A tryptophan near the N terminus is the bulkiest residue in this site on bacterial 8-oxo-dGTP diphosphatase, where charged helices border an exposed strand edge.

Target sequence: MTISLIPLTWRKAEVDSQGGVGQNNQPMIVVAAVIKKDGRVLLAERSGKGPAGGWEFPGGKVERGETPELALAREIQEELKVTIRVGPLLDTVNLPDLPGTKLMAFEAELLSDTISLTSHGCYAWARPEELWQFRLLPADRELVERLQARNYFR

Starting minibinder: RPMPLSPAEQRLADELLAIAEQPGNSGAEREMKALAKRRMPEAANEREKIILHHILMAELRQYREWKAAQ

Predicted complex (target, then binder):
């Protein structure tokens, strides 16, 4: 049996950009980082309203010509002005507010110290047992449920 | 916005893919990790080392997804 591995996304994008018709062949991908530090994970909230707002693991859309991992590192640098080391994919969940879009959540390690928000209004370092105290956006809540069910947070 | 890969970064991505594409290579992940580790000292700076690590993680994830689909 000849095994043909899945071509890299950015090689396919070069062909599709010439043709244009293939841009609906792939789901839209949003990436999120479960950034861990001292037994806590980082959450951010865009509106700046704190407890009343919708909390999320920070991230953003994957753009043409990027892998999810590279996109995540770029988004975190843009949004938080920190460098992360992106680890393994933890889970993929549907984004109910964006049909056809998937959220890919990666474990990540913070490599720099100071968070400076450019897109969010506030952030918090939450212990795993505190996560249910946050009003999480629907996809992020599902992610937390799945990770808790797998005993990911220990 | 997304940055194109440097020639060294692209070379690593291509070499990792070549390892992953070898039929019957039960050691593919170990080889991919070892190759990336050998390239870390050759990186121009700390920023490039991080990019090379993310290239490895992307290729490992794609390989694992393919393997799980077999």
């Amino acid at each position: 049996m000849t095994i043909s591995l899945i071509p890299l996304t950015w090689r396919k994008a070069e062909v599709d950009s010439q043709g244009g018709v293939g841009q609906n062949n792939q789901p839209m991908i949003v990436v999120a980082a479960v950034i861990k530090k001292d037994g806590r994970v980082l959450l951010a909230e865009r509106s700046g309203k704190g407890p009343a707002g919708g909390w999320e693991f920070p991230g953003g859309k994957v753009e043409r010509g990027e892998t999810p991992e590279l996109a995540l590192a770029r988004e975190i640098q843009e949004e938080l002005k920190v460098t992360i080391r992106v680890g393994p994919l933890l889970d993929t969940v549907n984004l109910p507010d964006l049909p056809g879009t998937k959220l890919m959540a990666f474990e990540a390690e913070l490599l720099s110290d100071t968070i400076s928000l450019t897109s969010h209004g506030c952030y918090a370092w939450a212990r795993p047992e505190e996560l249910w105290q946050f009003r999480l956006l629907p996809a992020d809540r599902e992610l937390v449920e799945r990770l808790q069910a797998r005993n990911y947070f220990r | 916005r997304p940055m194109p890969l440097s020639p060294a970064e692209q070379r690593l991505a291509d070499e990792l893919l070549a390892i992953a594409e070898q039929p019957g290579n039960s050691g593919a992940e170990r080889e991919m990790k070892a190759l990336a580790k050998r390239r870390m000292p050759e990186a121009a700076n700390e920023r490039e080392k991080i990019i090379l690590h993310h290239i490895l993680m992307a290729e490992l994830r794609q390989y694992r997804e393919w393997k799980a689909a077999q």

All structures and changes in binding here came from prediction, not from measurement.

The binder initially leaned on its third helix. Its H53 and H54 hydrogen bonded to the backbone of target V86, while its R61 formed a salt bridge with target E69 and lay against P68, L89, M104 and F106. Each variant was built on the working design, the best so far, and compared with it. Mutated positions always belong to the binder.

The first variant combined L to E at position 17, which rested on target L8, with Q to S at position 62, which grazed target P7, L8 and T9. Computed binding fell sharply, and no reliable pose emerged. A charge beside a leucine may have been costly, though the mutations were not separated.

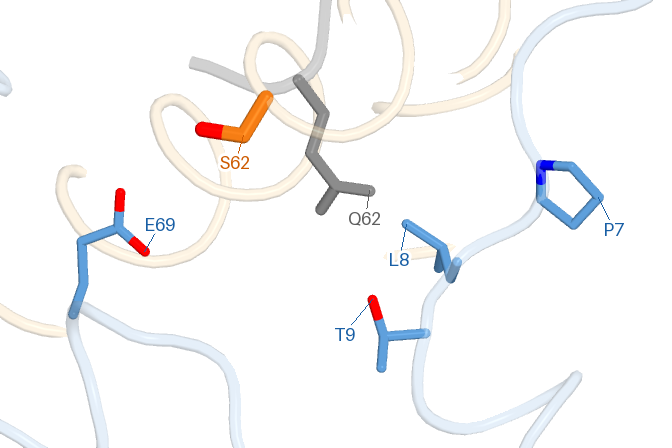
Q to S at position 62, overlaid on the earlier pose near target P7, L8 and T9, with the old side chain gray, the new one orange and target residues blue. Dashes in these pictures mark polar contacts in a single prediction; a bond that most other predictions lack is treated as absent in the text.

Next came E to Q at position 21, which brushed target L5, and E to M at position 59, which had no stable partner. The calculation strongly disfavored the pair and could not place the binder with confidence. Both mutations removed negative charge, but the sparse original contacts did not explain the loss.

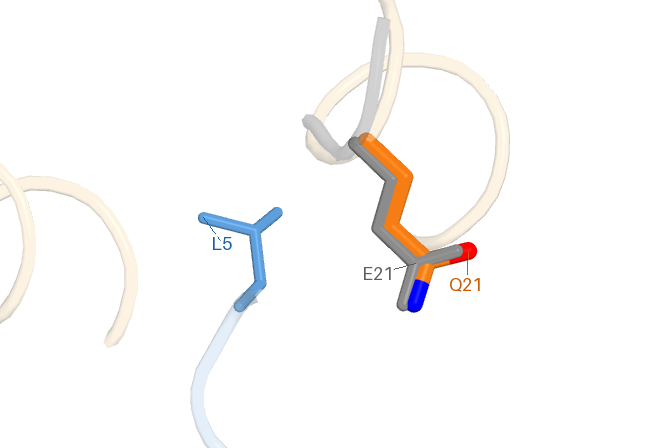
E to Q at position 21, overlaid on the earlier pose near target L5.

A to L at position 13, previously without lasting target contact, accompanied I to V at position 51, which lightly touched target L70. The predicted loss was large and the pose uncertain. Disturbed packing between the binder's helices is one possible cause.

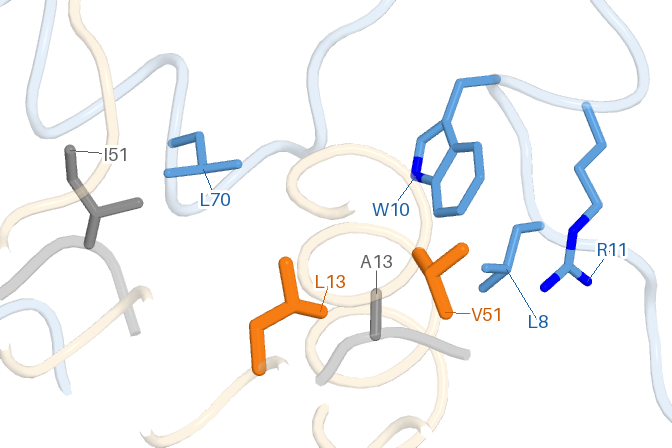
A to L at position 13 and I to V at position 51, overlaid on the earlier pose near target L8, W10, R11 and L70.

A to F at position 58 replaced a methyl group lying against target T67 and E69, alongside E to H at position 59, which lacked a partner. This was predicted to be very harmful, leaving no dependable pose. The phenyl ring may not have fitted where alanine sat.

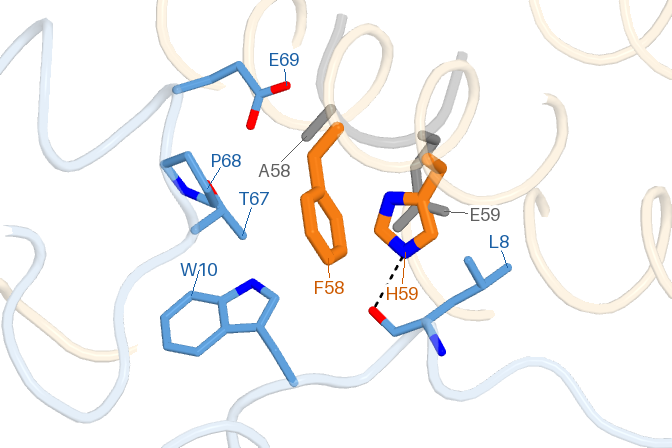
A to F at position 58 and E to H at position 59, with target T67, P68 and E69.

E to Q at position 21, beside target L5, returned with E to V at the unpartnered position 59. Computed binding dropped steeply, without a convincing pose. One or both glutamates may have mattered, and valine is also a poor helix former. The starting sequence remained the working design.

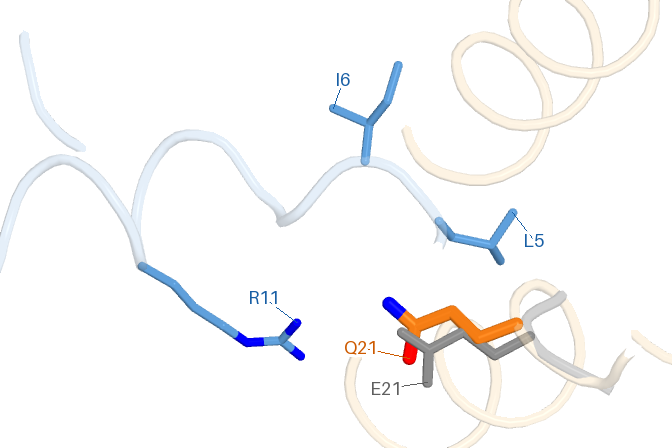
E to Q at position 21, overlaid on the earlier pose near target L5, I6 and R11.

Another variant made I to T at position 50, which lay against target L111, and H to N at position 54, which touched target L70 and V86 and bonded to the V86 backbone. The calculation favored it, and it became the working design. T50 contacted target T83, R85 and L111, while N54 hydrogen bonded to the backbones of both I84 and V86. Elsewhere, binder L17 reached target R11 and binder I55 met target L70. Asparagine's amide can both donate and accept hydrogen bonds, which probably suited the strand edge, although threonine may share the credit.

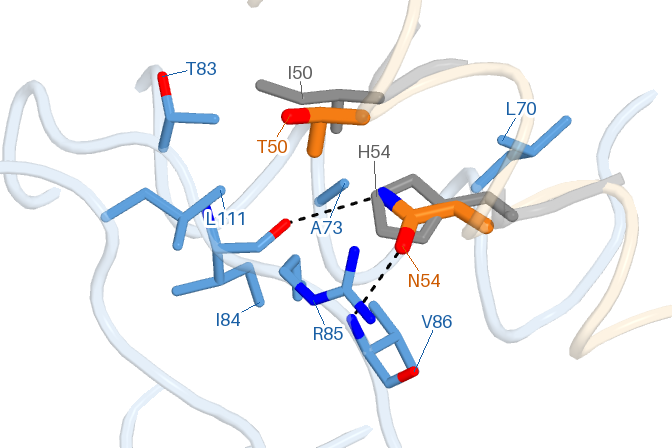
I to T at position 50 and H to N at position 54, with target T83, I84, R85, V86 and L111.

N to R at position 54 replaced that backbone-bonding amide, together with Q to M at position 62, which by then rested on target W10. The pair was predicted to be highly deleterious, and no pose could be trusted. Arginine was probably too long to reproduce asparagine's bonds.

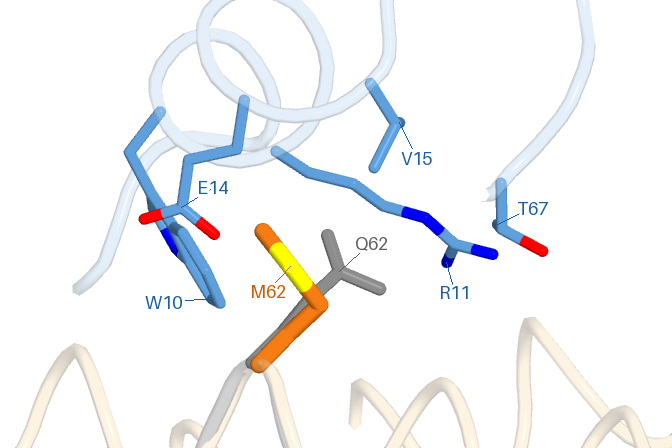
Q to M at position 62, overlaid on the earlier pose near target W10, R11 and E14.

M to I at position 3, which had no persistent contact, was paired with L to A at position 17, which touched target L8, W10 and R11. Computed binding went up, and both mutations were kept. I3 only grazed target R74, and A17 made no steady contact, so the contacts did not account for the gain. Leucine's bulk was apparently dispensable.

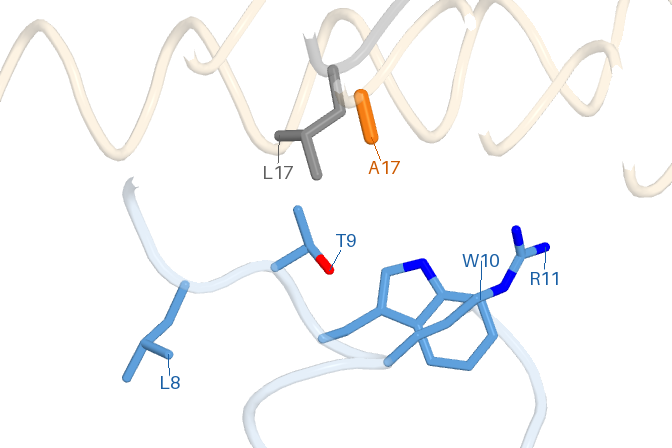
L to A at position 17, with target L8, W10 and R11.

L to M at position 52, which had no regular target partner, came with Q to M at position 62, which lay on target W10 and bonded to its backbone. The result was a predicted gain, and this became the working design. M52 still had no partner, but M62 settled against target E14. Binder I3 now packed against target R74, and binder E59 against target R11. Flexible methionines may have eased the fit. This also pointed to R54 as the problem in the earlier variant containing M62.

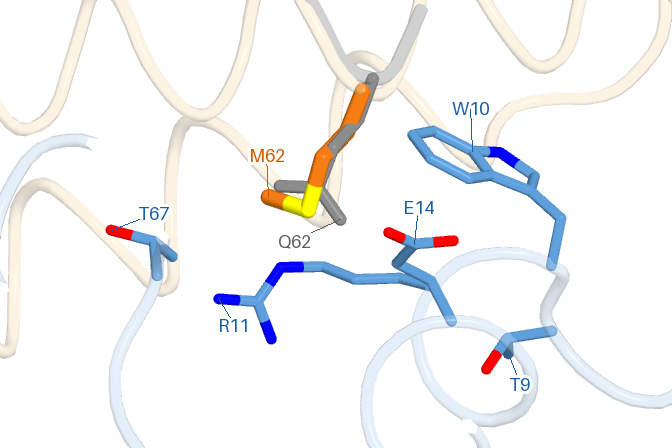
Q to M at position 62, with target W10, R11 and E14.

In the binder's N-terminal loop, P to E at position 2 altered a contact with target E63 and E66, and I to Y at position 3 altered one with target R74. A large predicted loss followed. Y3 still met R74, but E2 only skimmed E63 and R74. Trading rigid proline for a carboxylate near acidic residues was the likelier cause.

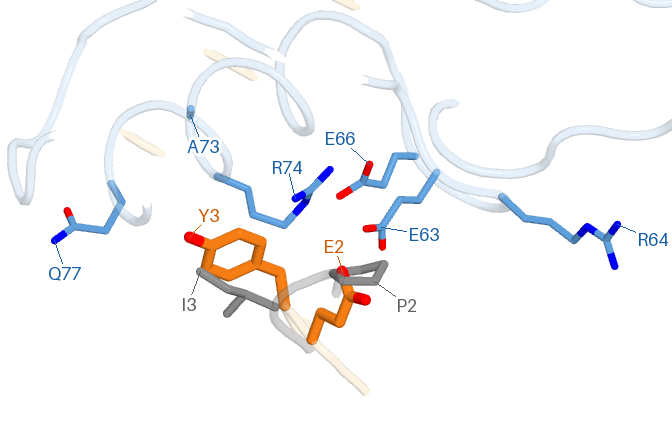
P to E at position 2 and I to Y at position 3, with target E63, E66 and R74.

A to L at position 20 and Y to W at position 63 enlarged residues that both rested on target W10. The calculation disfavored this variant. Both lost W10, with L20 brushing target P7 and W63 lying against it. Binder T50, R61 and M62 gained contacts with target R85, E14 and R11, respectively, but these did not compensate. The added bulk may have spoiled the fit around W10.

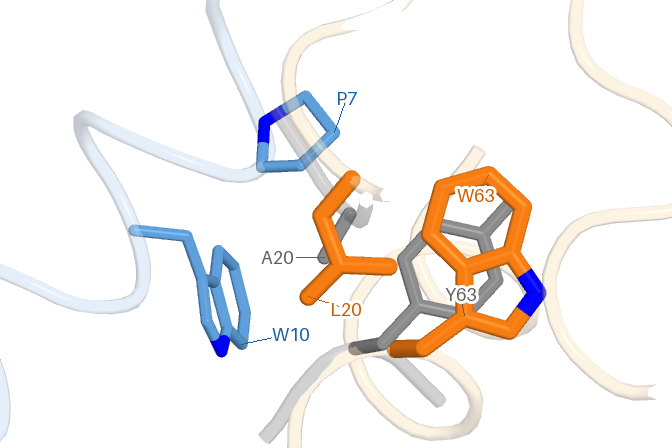
A to L at position 20 and Y to W at position 63, with target P7 and W10.

T to I at position 50, against target T83 and L111, and M to Q at position 62, against target E14, restored two starting residues. Computed binding went down. I50 kept the same partners and Q62 touched both W10 and E14, so lost contacts were no explanation. At least one of T50 and M62 seemed to be contributing.

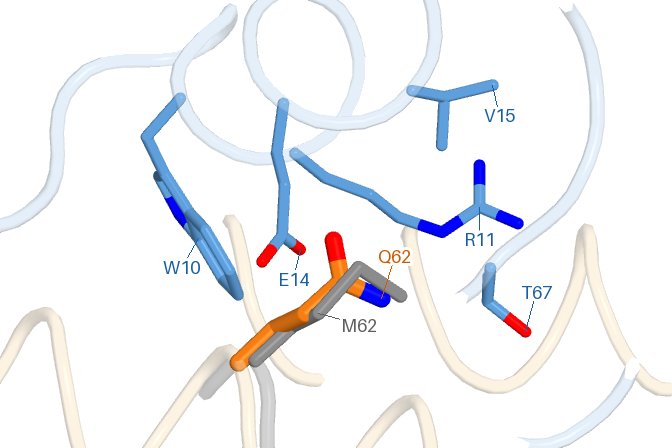
M to Q at position 62, with target W10, R11 and E14.

N to G at position 54 removed the amide bonded to target I84 and V86, while E to W at position 59 removed what was now a salt bridge to target R11. The calculation strongly disfavored the combination and found no reliable pose. Either missing interaction could have been responsible, and glycine also tends to destabilize helices.

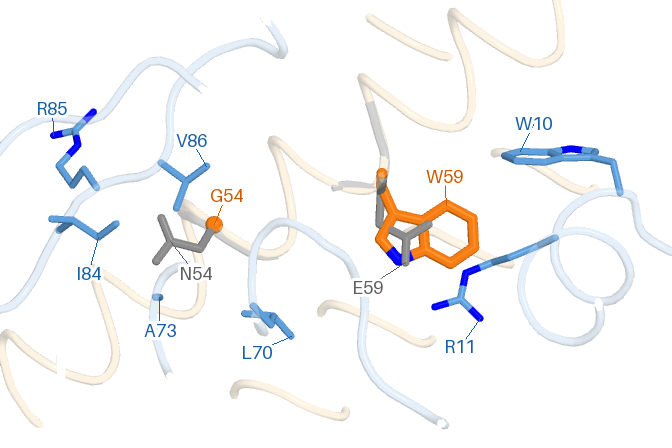
N to G at position 54 and E to W at position 59, overlaid on the earlier pose near target R11, I84 and V86.

T to S at position 50, next to target T83 and L111, was joined by R to Y at position 61, which paired with target E69 and covered the patch around M104 and F106. This was predicted to be very harmful, and the pose was uncertain. Tyrosine could not supply arginine's charge, and serine offered less packing surface.

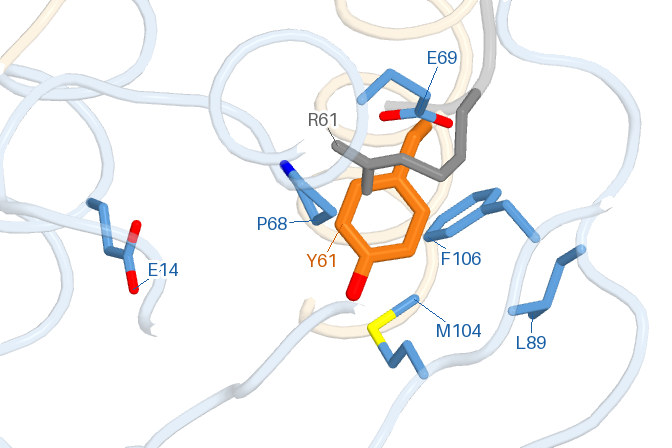
R to Y at position 61, with target E69, L89, M104 and F106.

R to D at position 1, which skimmed target E63, R74 and E78, accompanied L to F at position 5, which grazed target L70. Computed binding fell substantially. F5 packed against L70, and binder R61 gained a salt bridge to target E14, but binder I3 lost target R74. D1 hydrogen bonded to E63 through its backbone while bringing like charges together, so repulsion may have contributed.

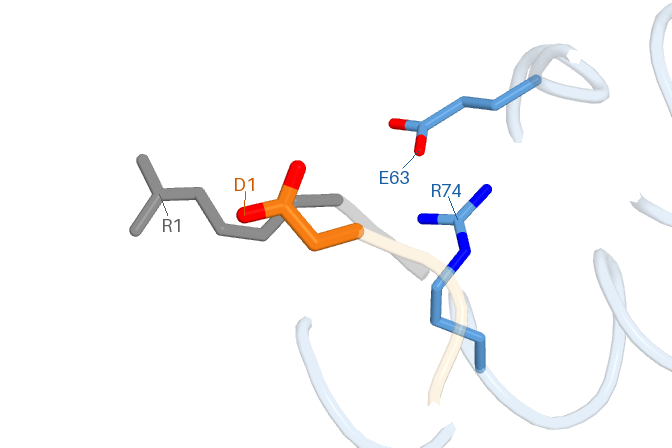
R to D at position 1, with target E63 and R74.

T to V at position 50, beside target T83 and L111, was tried with R to F at position 61, the partner of target E69 and the neighboring hydrophobic patch. The predicted loss was severe, with no credible pose. As with tyrosine, an aromatic ring could not preserve the salt bridge, though both variants also changed T50.

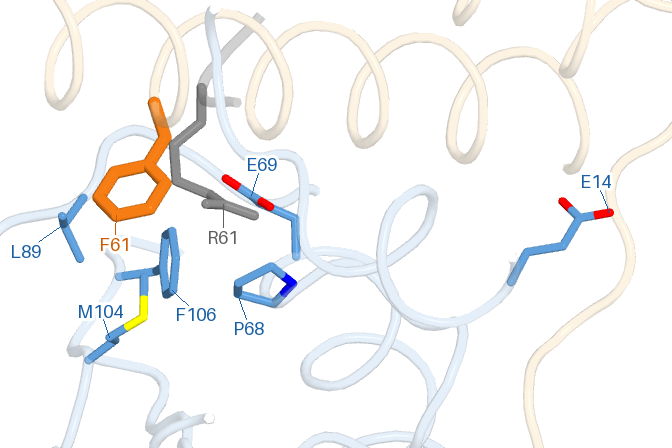
R to F at position 61, with target E69, L89, M104 and F106.

The best design overall carried I3, A17, T50, M52, N54 and M62. Its modelled interface was confident, and the calculation strongly favored it over the start.

Final sequence: RPIPLSPAEQRLADELAAIAEQPGNSGAEREMKALAKRRMPEAANEREKTIMHNILMAELRMYREWKAAQ

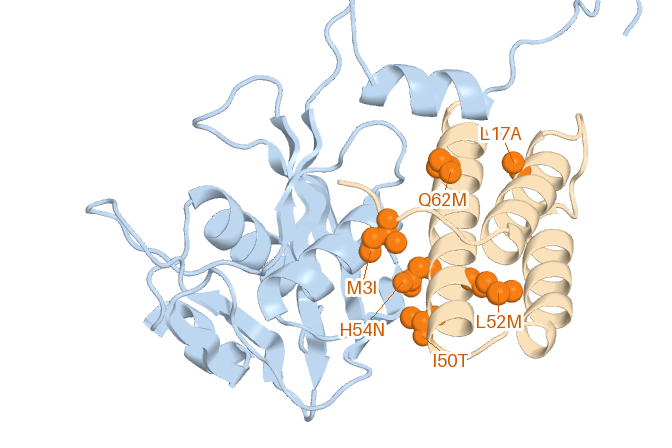
The final complex, with the target pale blue, the binder pale orange and side chains that differ from the start as orange spheres.

For this target, the predictions favor a helix that satisfies the strand edge: a short amide at binder position 54 for the backbones of target I84 and V86, H53 for target R85 and V86, and threonine at 50 beside target T83 and L111. Binder I55 and M57 supply nonpolar packing on target L70 and P88. At 61 they favor arginine, whose tip pairs with target E69 while its stem covers hydrophobic residues.

Around the target's N-terminal helix, they favor binder A20 and Y63 against W10, glutamates at 21 and 59 near R11, and methionine at 62 against E14. They argue against extra bulk at 20, 58 and 63, aromatics at 61, arginine or glycine at 54, and acids at 1 and 2 near target E63. Because mutations came in pairs, each single-position preference remains an inference.